# Interface edits in an antibody Fv designed against a Trebonia anti-sigma factor antagonist

The target was an anti-sigma factor antagonist from Trebonia, possibly a single domain of it: MNDQAGPVTPVVVVLPPEIDVTNCDEVFEQLAEVLAPGIGTVVADMTGTSFCDSSGVHAIMRAYESAAARDITMRLAVSPDGSVRRVLELIGAARLMPVHETLEDALSAA

The starting binder was an antibody Fv: VH: QVQLVQSGAEVKKPGASVKVSCKASGYTLTNSIFHWVRQAPGQGLEWIGKIYTSNDYTHFNQKFEDRATLTVDRSTSTVYMELSSLRSEDTAVYYCAKNGSLFPVYWGQGTTVTVSS VL: DIQMTQSPSSLSASVGDRVTITCRTSGNINNELAWYQQKPGKAPKLLIYNANKLEDAVPSRFSGSGSGTDYTLTISSLQPEDFATYYCQHNDFLGSTFGGGTKVEIK

Predicted starting complex, target first:
Amino acid sequence: MNDQAGPVTPVVVVLPPEIDVTNCDEVFEQLAEVLAPGIGTVVADMTGTSFCDSSGVHAIMRAYESAAARDITMRLAVSPDGSVRRVLELIGAARLMPVHETLEDALSAA
Amino acid sequence: QVQLVQSGAEVKKPGASVKVSCKASGYTLTNSIFHWVRQAPGQGLEWIGKIYTSNDYTHFNQKFEDRATLTVDRSTSTVYMELSSLRSEDTAVYYCAKNGSLFPVYWGQGTTVTVSS
Amino acid sequence: DIQMTQSPSSLSASVGDRVTITCRTSGNINNELAWYQQKPGKAPKLLIYNANKLEDAVPSRFSGSGSGTDYTLTISSLQPEDFATYYCQHNDFLGSTFGGGTKVEIK
């Protein structure tokens, strides 16, 4: 809501190459850590993530809901060539959170 | 602090619709998650659905999916729940609630809806 | 949809007693569970979130535990103001469910 003069620089969080039950809590905490007052936008960068199961998707979506509750926009960047995008679509996460094909696209979205 | 104030009690006939409002104050509404929950007399809490105010995305309890509509008016910081095709079983207190982080923390005072022939 | 079974449906206890209430889920909910207190004629009040995190201004006699499909709310020393109905709730981006509730009555 606060449209300040000058650009608002998104915070980028680079996620691990593989996300599953063994590290999904750490992924949630990594994202939650940057959800502070004064932050407008966070980009979860999954372009380097080649595997993400349902536990990983749930962790990311928990962070998305936490950001929304704090008036912080969260976007996701995911390589178009792989199973991760398919899992996000199958579980229904992509309907709620727009998925961008490159980090540049996620950073430039308005 | 965030306060949620709901519209007043409603008496409806079976087959009618009801639209309950929930106005948020003490907070500028831009990016929030609001839930609607009902409680029939002497019964437990029943989740109806939720709305994400950033993009109007909604999720519903399957039981209500065909009859419930959630909307938001950002200019007035007001969330609405409409329930159609009312039956006597829809008699309940209807609550709106806003997430604090991951769960509803701020609750409205409740709106009594009575459905009687 | 996740089904939530809360037990007992009611209990009676004395001031000072330790009270435990359980919530069992139909599938693993990964600690995405909250506990609420509700008094007659009032909206629910959040006590515990993420299974074991105490909400601000909630007395420390309340605690949550459990994981997977089995979760517990504990009141370590019941006070007169704790006479109420308690609900568990699961919530995630796919939806939400409340347990059936537990009415705590003071003997």
């Amino acid at each position: 809501m606060n449209d300040q003069a000058g650009p608002v620089t998104p915070v980028v969080v680079v996620l691990p190459p593989e996300i599953d039950v063994t590290n999904c809590d750490e992924v949630f905490e990594q994202l939650a850590e940057v959800l502070a007052p004064g932050i407008g936008t966070v980009v979860a960068d999954m372009t380097g993530t080649s595997f993400c199961d349902s536990s990983g998707v749930h962790a990311i979506m928990r962070a998305y809901e936490s950001a929304a509750a704090r008036d912080i926009t969260m976007r996701l960047a995911v390589s178009p060539d792989g199973s991760v995008r398919r899992v996000l679509e199958l579980i229904g996460a992509a309907r709620l959170m727009p998925v961008h094909e490159t980090l540049e696209d996620a950073l430039s979205a308005a | 602090q965030v306060q949620l104030v709901q519209s007043g009690a409603e008496v409806k006939k079976p087959g009618a619709s009801v639209k309950v409002s929930c106005k948020a104050s003490g907070y500028t509404l831009t990016n929030s998650i609001f839930h609607w929950v009902r409680q029939a007399p002497g019964q437990g809490l029943e989740w109806i659905g939720k709305i994400y105010t950033s993009n109007d995305y909604t999720h519903f309890n399957q039981k209500f999916e065909d009859r419930a509509t959630l909307t938001v008016d950002r200019s007035t910081s007001t969330v609405y729940m409409e329930l159609s095709s009312l039956r006597s079983e829809d008699t309940a207190v209807y609550y709106c609630a806003k997430n604090g982080s991951l769960f509803p923390v701020y609750w409205g005072q409740g709106t009594t809806v009575t459905v009687s022939s | 949809d996740i089904q939530m079974t809360q037990s007992p449906s009611s209990l009676s206890a004395s001031v000072g007693d330790r009270v435990t209430i359980t919530c069992r889920t139909s599938g693993n909910i990964n600690n995405e569970l909250a506990w609420y207190q509700q008094k007659p004629g009032k909206a629910p009040k959040l006590l515990i979130y993420n299974a074991n995190k105490l909400e601000d201004a909630v007395p420390s006699r309340f605690s949550g535990s459990g994981s997977g499909t089995d979760y517990t709310l504990t009141i370590s020393s019941l006070q007169p103001e704790d006479f109420a109905t308690y609900y568990c709730q699961h919530n995630d981006f796919l939806g939400s469910t409340f347990g059936g509730g537990t009415k705590v009555e003071i003997k």

Numbering is sequential along each chain and follows no antibody scheme. Binder residues carry the prefix VH or VL, and all others belong to the target. Every structure and every reported effect came from computation, not measurement.

The site was largely helical. At the start, target E65 formed a salt bridge with VH K50 and a hydrogen bond with VH Y52, while VH I33 and VH L102 packed against it. VL F93 covered a mostly nonpolar patch of H58, M61, I91 and A93, and VH Y57 lay against R95 and L96. VL E32 paired with R62, and CDR-H1 reached the target loop at D71.

## 1. VH T30->D, VH L102->F and VL L94->G

In this model, VH T30->D, VH L102->F and VL L94->G appeared to leave the binder far worse at binding the target. VH T30 had hydrogen-bonded to D71, VH L102 in CDR-H3 had rested on R62, E65 and S66, and VL L94 had grazed H58 and I91. The variant could not be placed reliably. Repulsion from D71 or crowding by the phenylalanine may have contributed, but neither was isolated. The starting design remained the current lead.

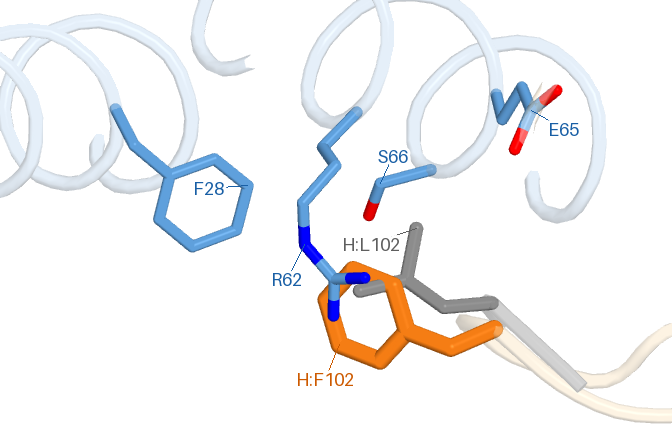
VH L102->F is shown with the old side chain in gray, the new one in orange, and target F28, R62, E65 and S66 in blue. Here and below, any dashes link polar atoms that lie close in one sampled model; the description keeps to bonds found in a majority of the models.

## 2. VH N31->Y, VH Y52->G and VL F93->Y

Once VH N31->Y, VH Y52->G and VL F93->Y were introduced, the Fv was predicted to become a much weaker binder. VH N31 had hydrogen-bonded to D71 and the backbone of I72. Glycine removed the CDR-H2 ring that covered Y64, E65 and L96, and the VL edit added a hydroxyl to the ring on the nonpolar patch. No dependable binding geometry emerged, and the edits were discarded together.

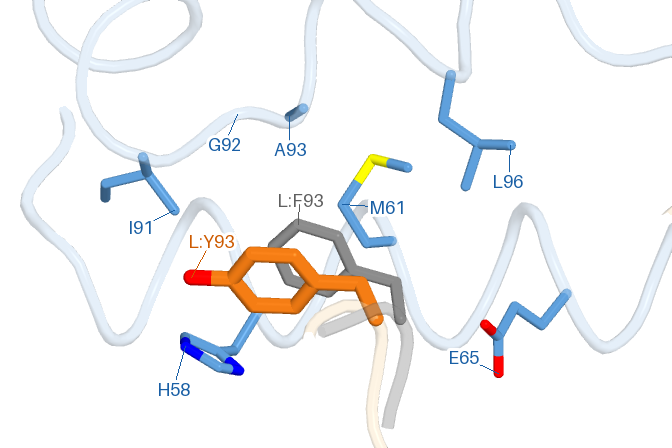
VL F93->Y is superimposed on the earlier design's pose, near target H58, M61, I91 and A93.

## 3. VH S101->D

With VH S101->D in place, predicted binding was stronger than for the current lead. The CDR-H3 serine had hydrogen-bonded to S66. Aspartate kept that bond and added a salt bridge with R70. The gain probably came from placing a short acidic side chain beside the arginine without sacrificing the existing contact. This variant became the current lead.

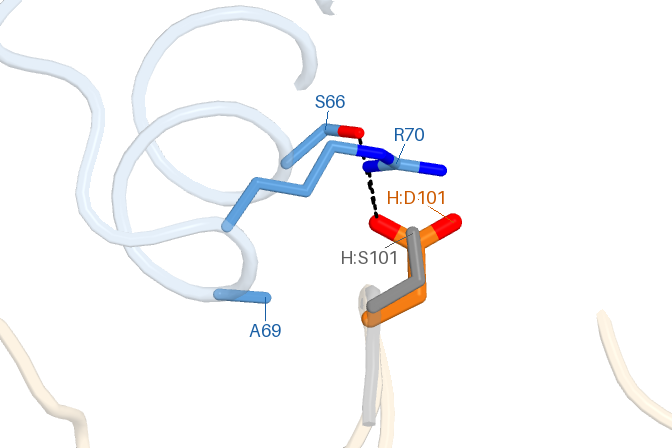
VH S101->D is shown beside target S66, A69 and R70.

## 4. VH Y52->D, VH G100->D and VL N91->D

As modelled, VH Y52->D, VH G100->D and VL N91->D left the Fv far worse at binding. VH G100 had only brushed A69, and VL N91 had done the same with E65, whereas VH Y52 had both packed against E65 and hydrogen-bonded to it. The variant's position on the target was uncertain. Losing the ring while bringing negative charge toward E65 was a plausible cause, and the set was dropped.

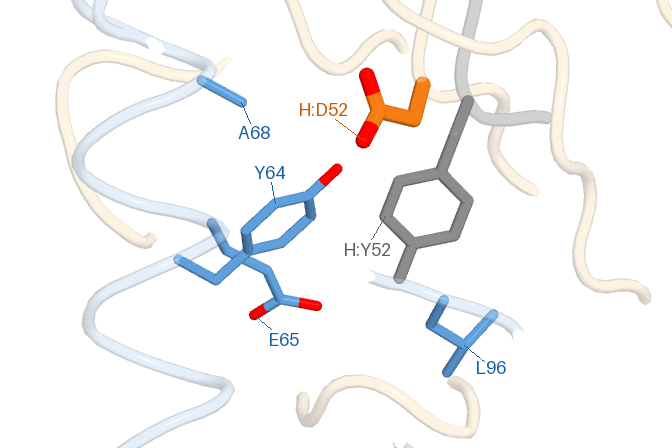
VH Y52->D is shown with target Y64, E65, A68 and L96.

## 5. VH Y57->P

After VH Y57->P, the Fv was predicted to be neither a tighter nor a weaker binder. The CDR-H2 tyrosine had contacted R95 and L96, while proline reached only L96. However, the backbone of VH T58 gained a hydrogen bond to R95, and VL F93 picked up L96. These contacts may have offset the loss of the aromatic ring. The current lead kept its tyrosine.

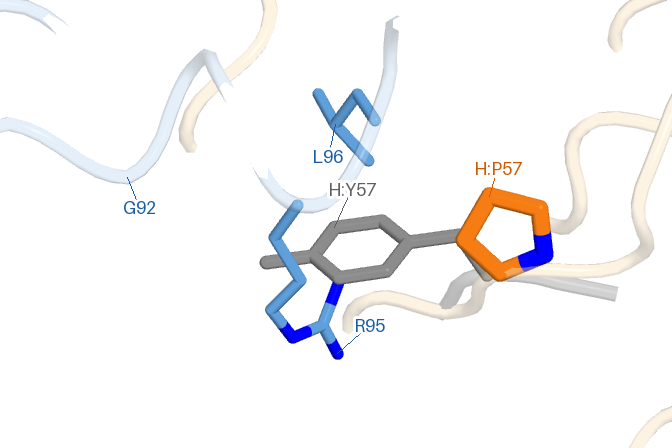
VH Y57->P is shown near target G92, R95 and L96.

## 6. VH G100->D

With VH G100->D alone, computed binding was stronger than for the current lead. The glycine had lightly touched A69, and the aspartate made no consistent target contact, so direct contacts did not explain the gain. Elsewhere, VH N31 lost its packing on A68 but formed a backbone-to-backbone hydrogen bond with D71, and VH N55 gained a hydrogen bond to Y64. Replacing a flexible glycine may have steadied CDR-H3 and adjusted how the Fv sat. The edit was carried forward, although it had been part of the set rejected in step 4.

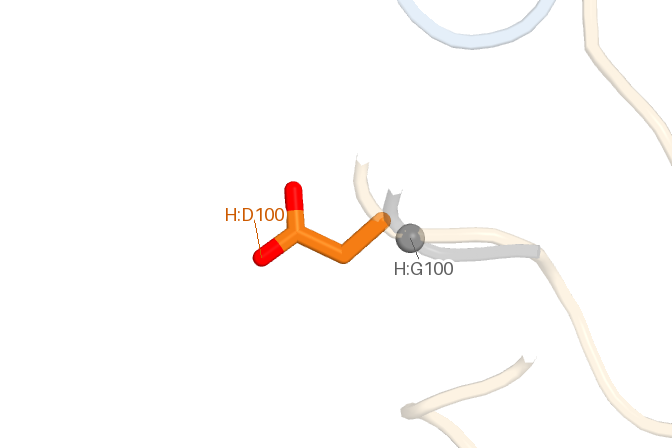
VH G100->D is shown with no target residue close enough to be drawn.

## 7. VH Y57->Q

In the model, VH Y57->Q appeared to make the binder much worse at binding the target. Glutamine retained contact with L96 but not R95. Proline had done the same on an earlier lead without penalty, so losing R95 was not a sufficient explanation. The hydrogen bonds gained in step 6 also disappeared, as did the packing of VH I33 on A68. New contacts from VL D92 to H58 and VL F93 to L96 apparently did not compensate, and the edit was rejected.

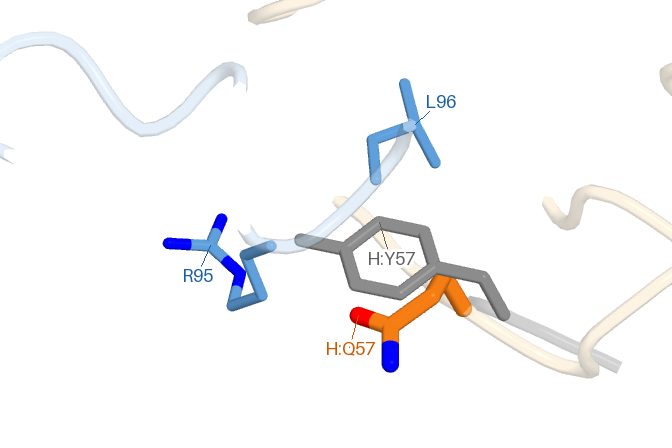
VH Y57->Q is shown beside target R95 and L96.

## 8. VH Y57->I

Once VH Y57->I was introduced, the Fv became a far weaker binder in the prediction. Like tyrosine, isoleucine lay against R95 and L96, so local contacts did not account for the result. VH N55 lost its hydrogen bond to Y64, and VH N31 exchanged hydrogen bonds with D71 for contacts with A68 and I72, while VH T30 bonded to D71. Together with step 7, this suggested that the side chain here influenced the seating of the VH loops. The current lead was unchanged.

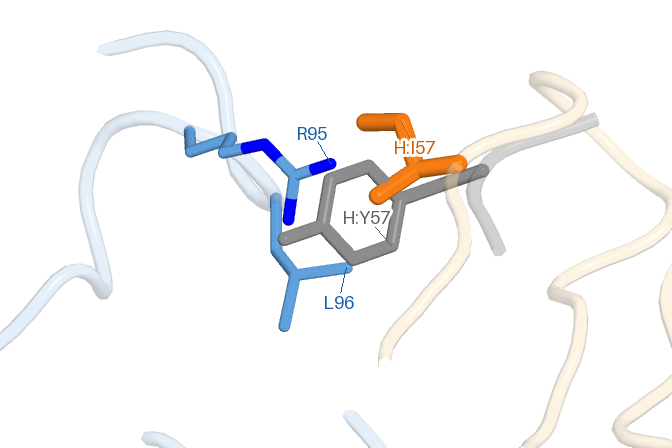
VH Y57->I is shown with target R95 and L96.

## 9. VH N31->E, VH D101->I and VH L102->W

With VH N31->E, VH D101->I and VH L102->W in place, predicted binding was much weaker than for the current lead. The edits put an acid at the position facing D71, removed the carboxylate that engaged S66 and R70, and substituted a bulky ring for the leucine against the helix. Any of these could have been harmful, but no reliable complex was obtained. None was kept.

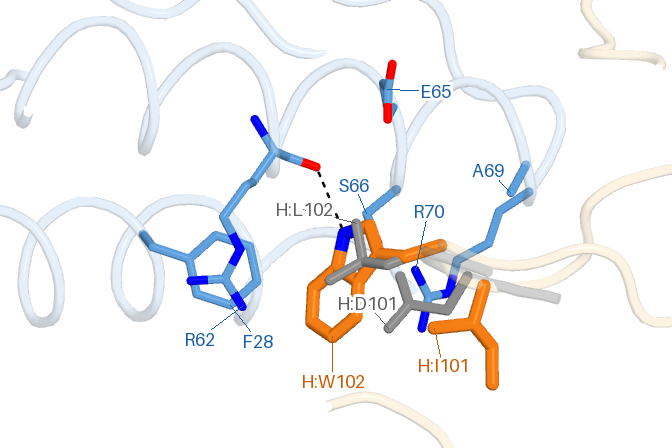
VH L102->W and VH D101->I are shown near target R62, E65, S66 and R70.

## 10. VH N31->K, VH S32->L and VH L102->Q

In this model, VH N31->K, VH S32->L and VH L102->Q left the binder far poorer at binding. Lysine still touched D71 but lost the hydrogen bonds to it, bonding to T73 instead. VH L32, like the serine before it, made only glancing contact. VH Q102 packed against and hydrogen-bonded to R62 but no longer covered E65 and S66, and the salt bridge from VL E32 to R62 disappeared. The new polar contacts seemed a poor exchange for those lost, and the current lead stood.

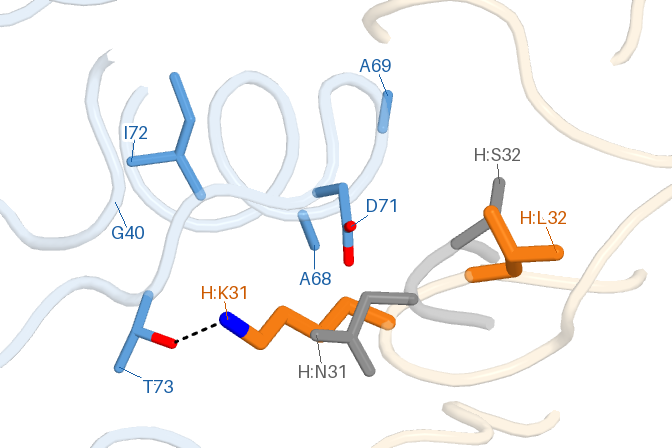
VH N31->K and VH S32->L are shown with target A68, A69, D71 and T73.

## 11. VH N55->S

After VH N55->S, the Fv was predicted to become a weaker binder. The CDR-H2 asparagine had hydrogen-bonded to Y64 and the backbone of L96, whereas serine held no lasting contact. Although also polar, serine was probably too short to span the gap. The asparagine was retained.

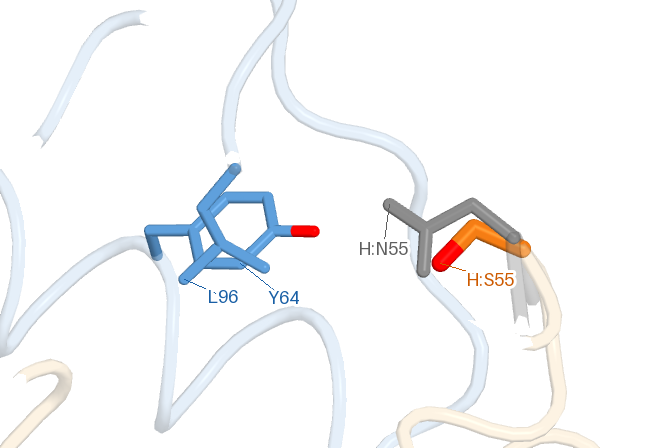
VH N55->S is shown beside target Y64 and L96.

## 12. VH N31->F, VH Y52->N and VH D101->H

With VH N31->F, VH Y52->N and VH D101->H, modelled binding was far weaker than for the current lead. The set removed the amide bonded to D71, the ring over Y64, E65 and L96, and the negative charge paired with R70. The variant had no well-defined placement, and the loss could not be assigned to any single edit. It was not carried forward.

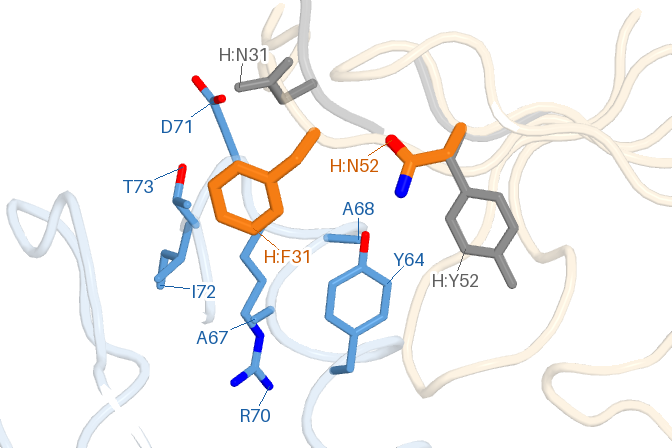
VH N31->F and VH Y52->N are superimposed on the earlier design's pose, near target Y64, A68, D71 and I72.

## 13. VH H59->L, VH N99->Q and VL E32->M

In this model, VH H59->L, VH N99->Q and VL E32->M appeared to leave the binder better at binding the target. Neither residue at VH position 59 made a persistent contact. In CDR-H3, the longer glutamine packed against A69, which asparagine had only skimmed. In CDR-L1, methionine gave up the salt bridge with R62 but stayed against that residue, as a flexible nonpolar side chain can along an arginine's aliphatic stem.

The backbone of VL N30 also gained a hydrogen bond to R62, perhaps replacing some of the lost polar contact. Meanwhile, VH N55 lost its bond to Y64 and VL F93 lost contact with E65. The edits entered the current lead together, with their separate contributions unresolved.

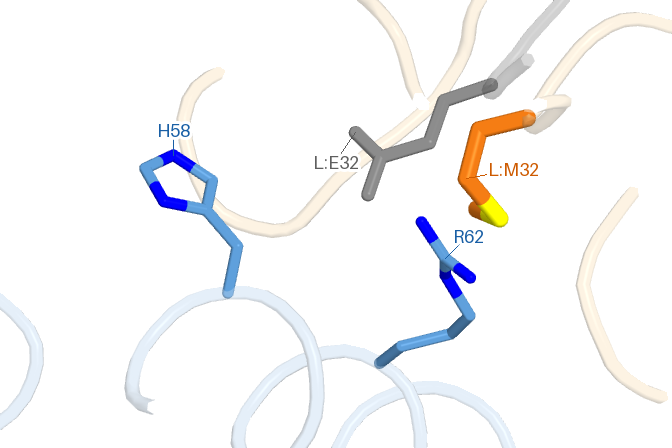
VL E32->M is shown with target H58 and R62.

## 14. VH Q99->N, VH L102->N and VL D92->Y

Once VH Q99->N, VH L102->N and VL D92->Y were introduced, the Fv was expected to be a much weaker binder. The reversion at VH position 99 removed packing on A69, and VH N102 replaced the leucine's nonpolar contacts with hydrogen bonds to S66 and the backbone of R62. VL Y92 settled against H58, which the aspartate had scarcely reached. The Fv shifted, gaining a bond from the VL F93 backbone to H58 while VH T30 lost D71 and VH S32 lost A69. The added VL contact may have come at the expense of VH, and the set was rejected.

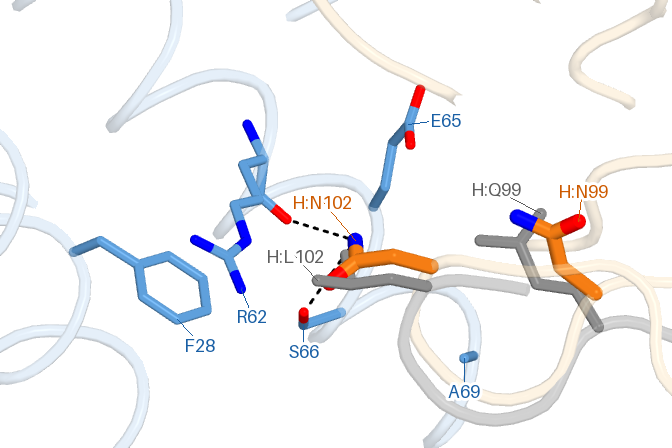
VH L102->N and VH Q99->N are shown near target R62, E65, S66 and A69.

## 15. VH K98->F

With VH K98->F in place, predicted binding was far weaker than for the current lead. Both side chains made only marginal contact with A69. The losses appeared in CDR-H1: VH T30 no longer packed against D71, and the hydrogen bonds from VH N31 to D71 and from VH S32 to the backbone of A69 were gone. The lysine at the base of CDR-H3 may therefore have supported the neighboring loop. It was retained.

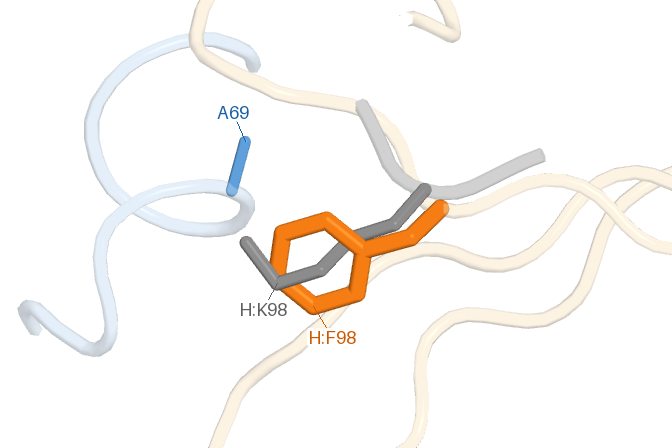
VH K98->F is shown beside target A69.

## Final design and target preferences

The best design was the lead from step 13, carrying VH H59->L, VH N99->Q, VH G100->D, VH S101->D and VL E32->M. It was predicted to bind far better than the starting Fv, and its interface was modelled with confidence.

Its sequence was: VH: QVQLVQSGAEVKKPGASVKVSCKASGYTLTNSIFHWVRQAPGQGLEWIGKIYTSNDYTLFNQKFEDRATLTVDRSTSTVYMELSSLRSEDTAVYYCAKQDDLFPVYWGQGTTVTVSS VL: DIQMTQSPSSLSASVGDRVTITCRTSGNINNMLAWYQQKPGKAPKLLIYNANKLEDAVPSRFSGSGSGTDYTLTISSLQPEDFATYYCQHNDFLGSTFGGGTKVEIK

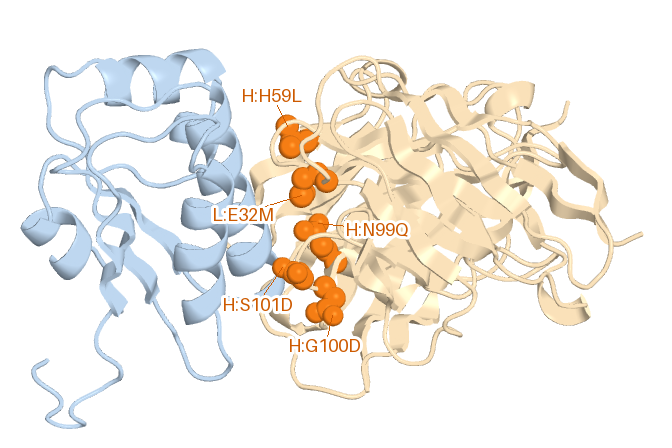
The final complex is shown with the target in pale blue, the binder in pale orange, and side chains that differ from the start as orange spheres.

The predictions favored close packing along the helix from R62 to R70, combined with well-placed charges. Target E65 was held by lysine at VH 50 and tyrosine at VH 52, flanked by aliphatic VH I33 and VH L102. Aspartate at VH 101 engaged S66 and R70, and aspartate at VH 100 helped without a stable contact. Each aspartate improved predicted binding as a single edit, whereas VH Q99 on A69 and VL M32 on R62 were supported only as a group with VH L59.

Around this helix, the favored design kept small polar residues at VH 30 to 32 against A69 and D71, and phenylalanine at VL 93 on the nonpolar patch. Tyrosine suited VH 57 beside L96, with proline comparable on an earlier lead. Asparagine was preferred to serine at VH 55, although its contacts did not persist in the final model.

The predictions argued most directly against glutamine or isoleucine at VH 57 and phenylalanine at VH 98, each of which disturbed CDR-H1 contacts with D71. Every variant that replaced VH N31, VH Y52 or VH L102 also fared far worse. Those replacements always came with other edits, but the predictions favored keeping the amide, the aromatic ring and the leucine in place.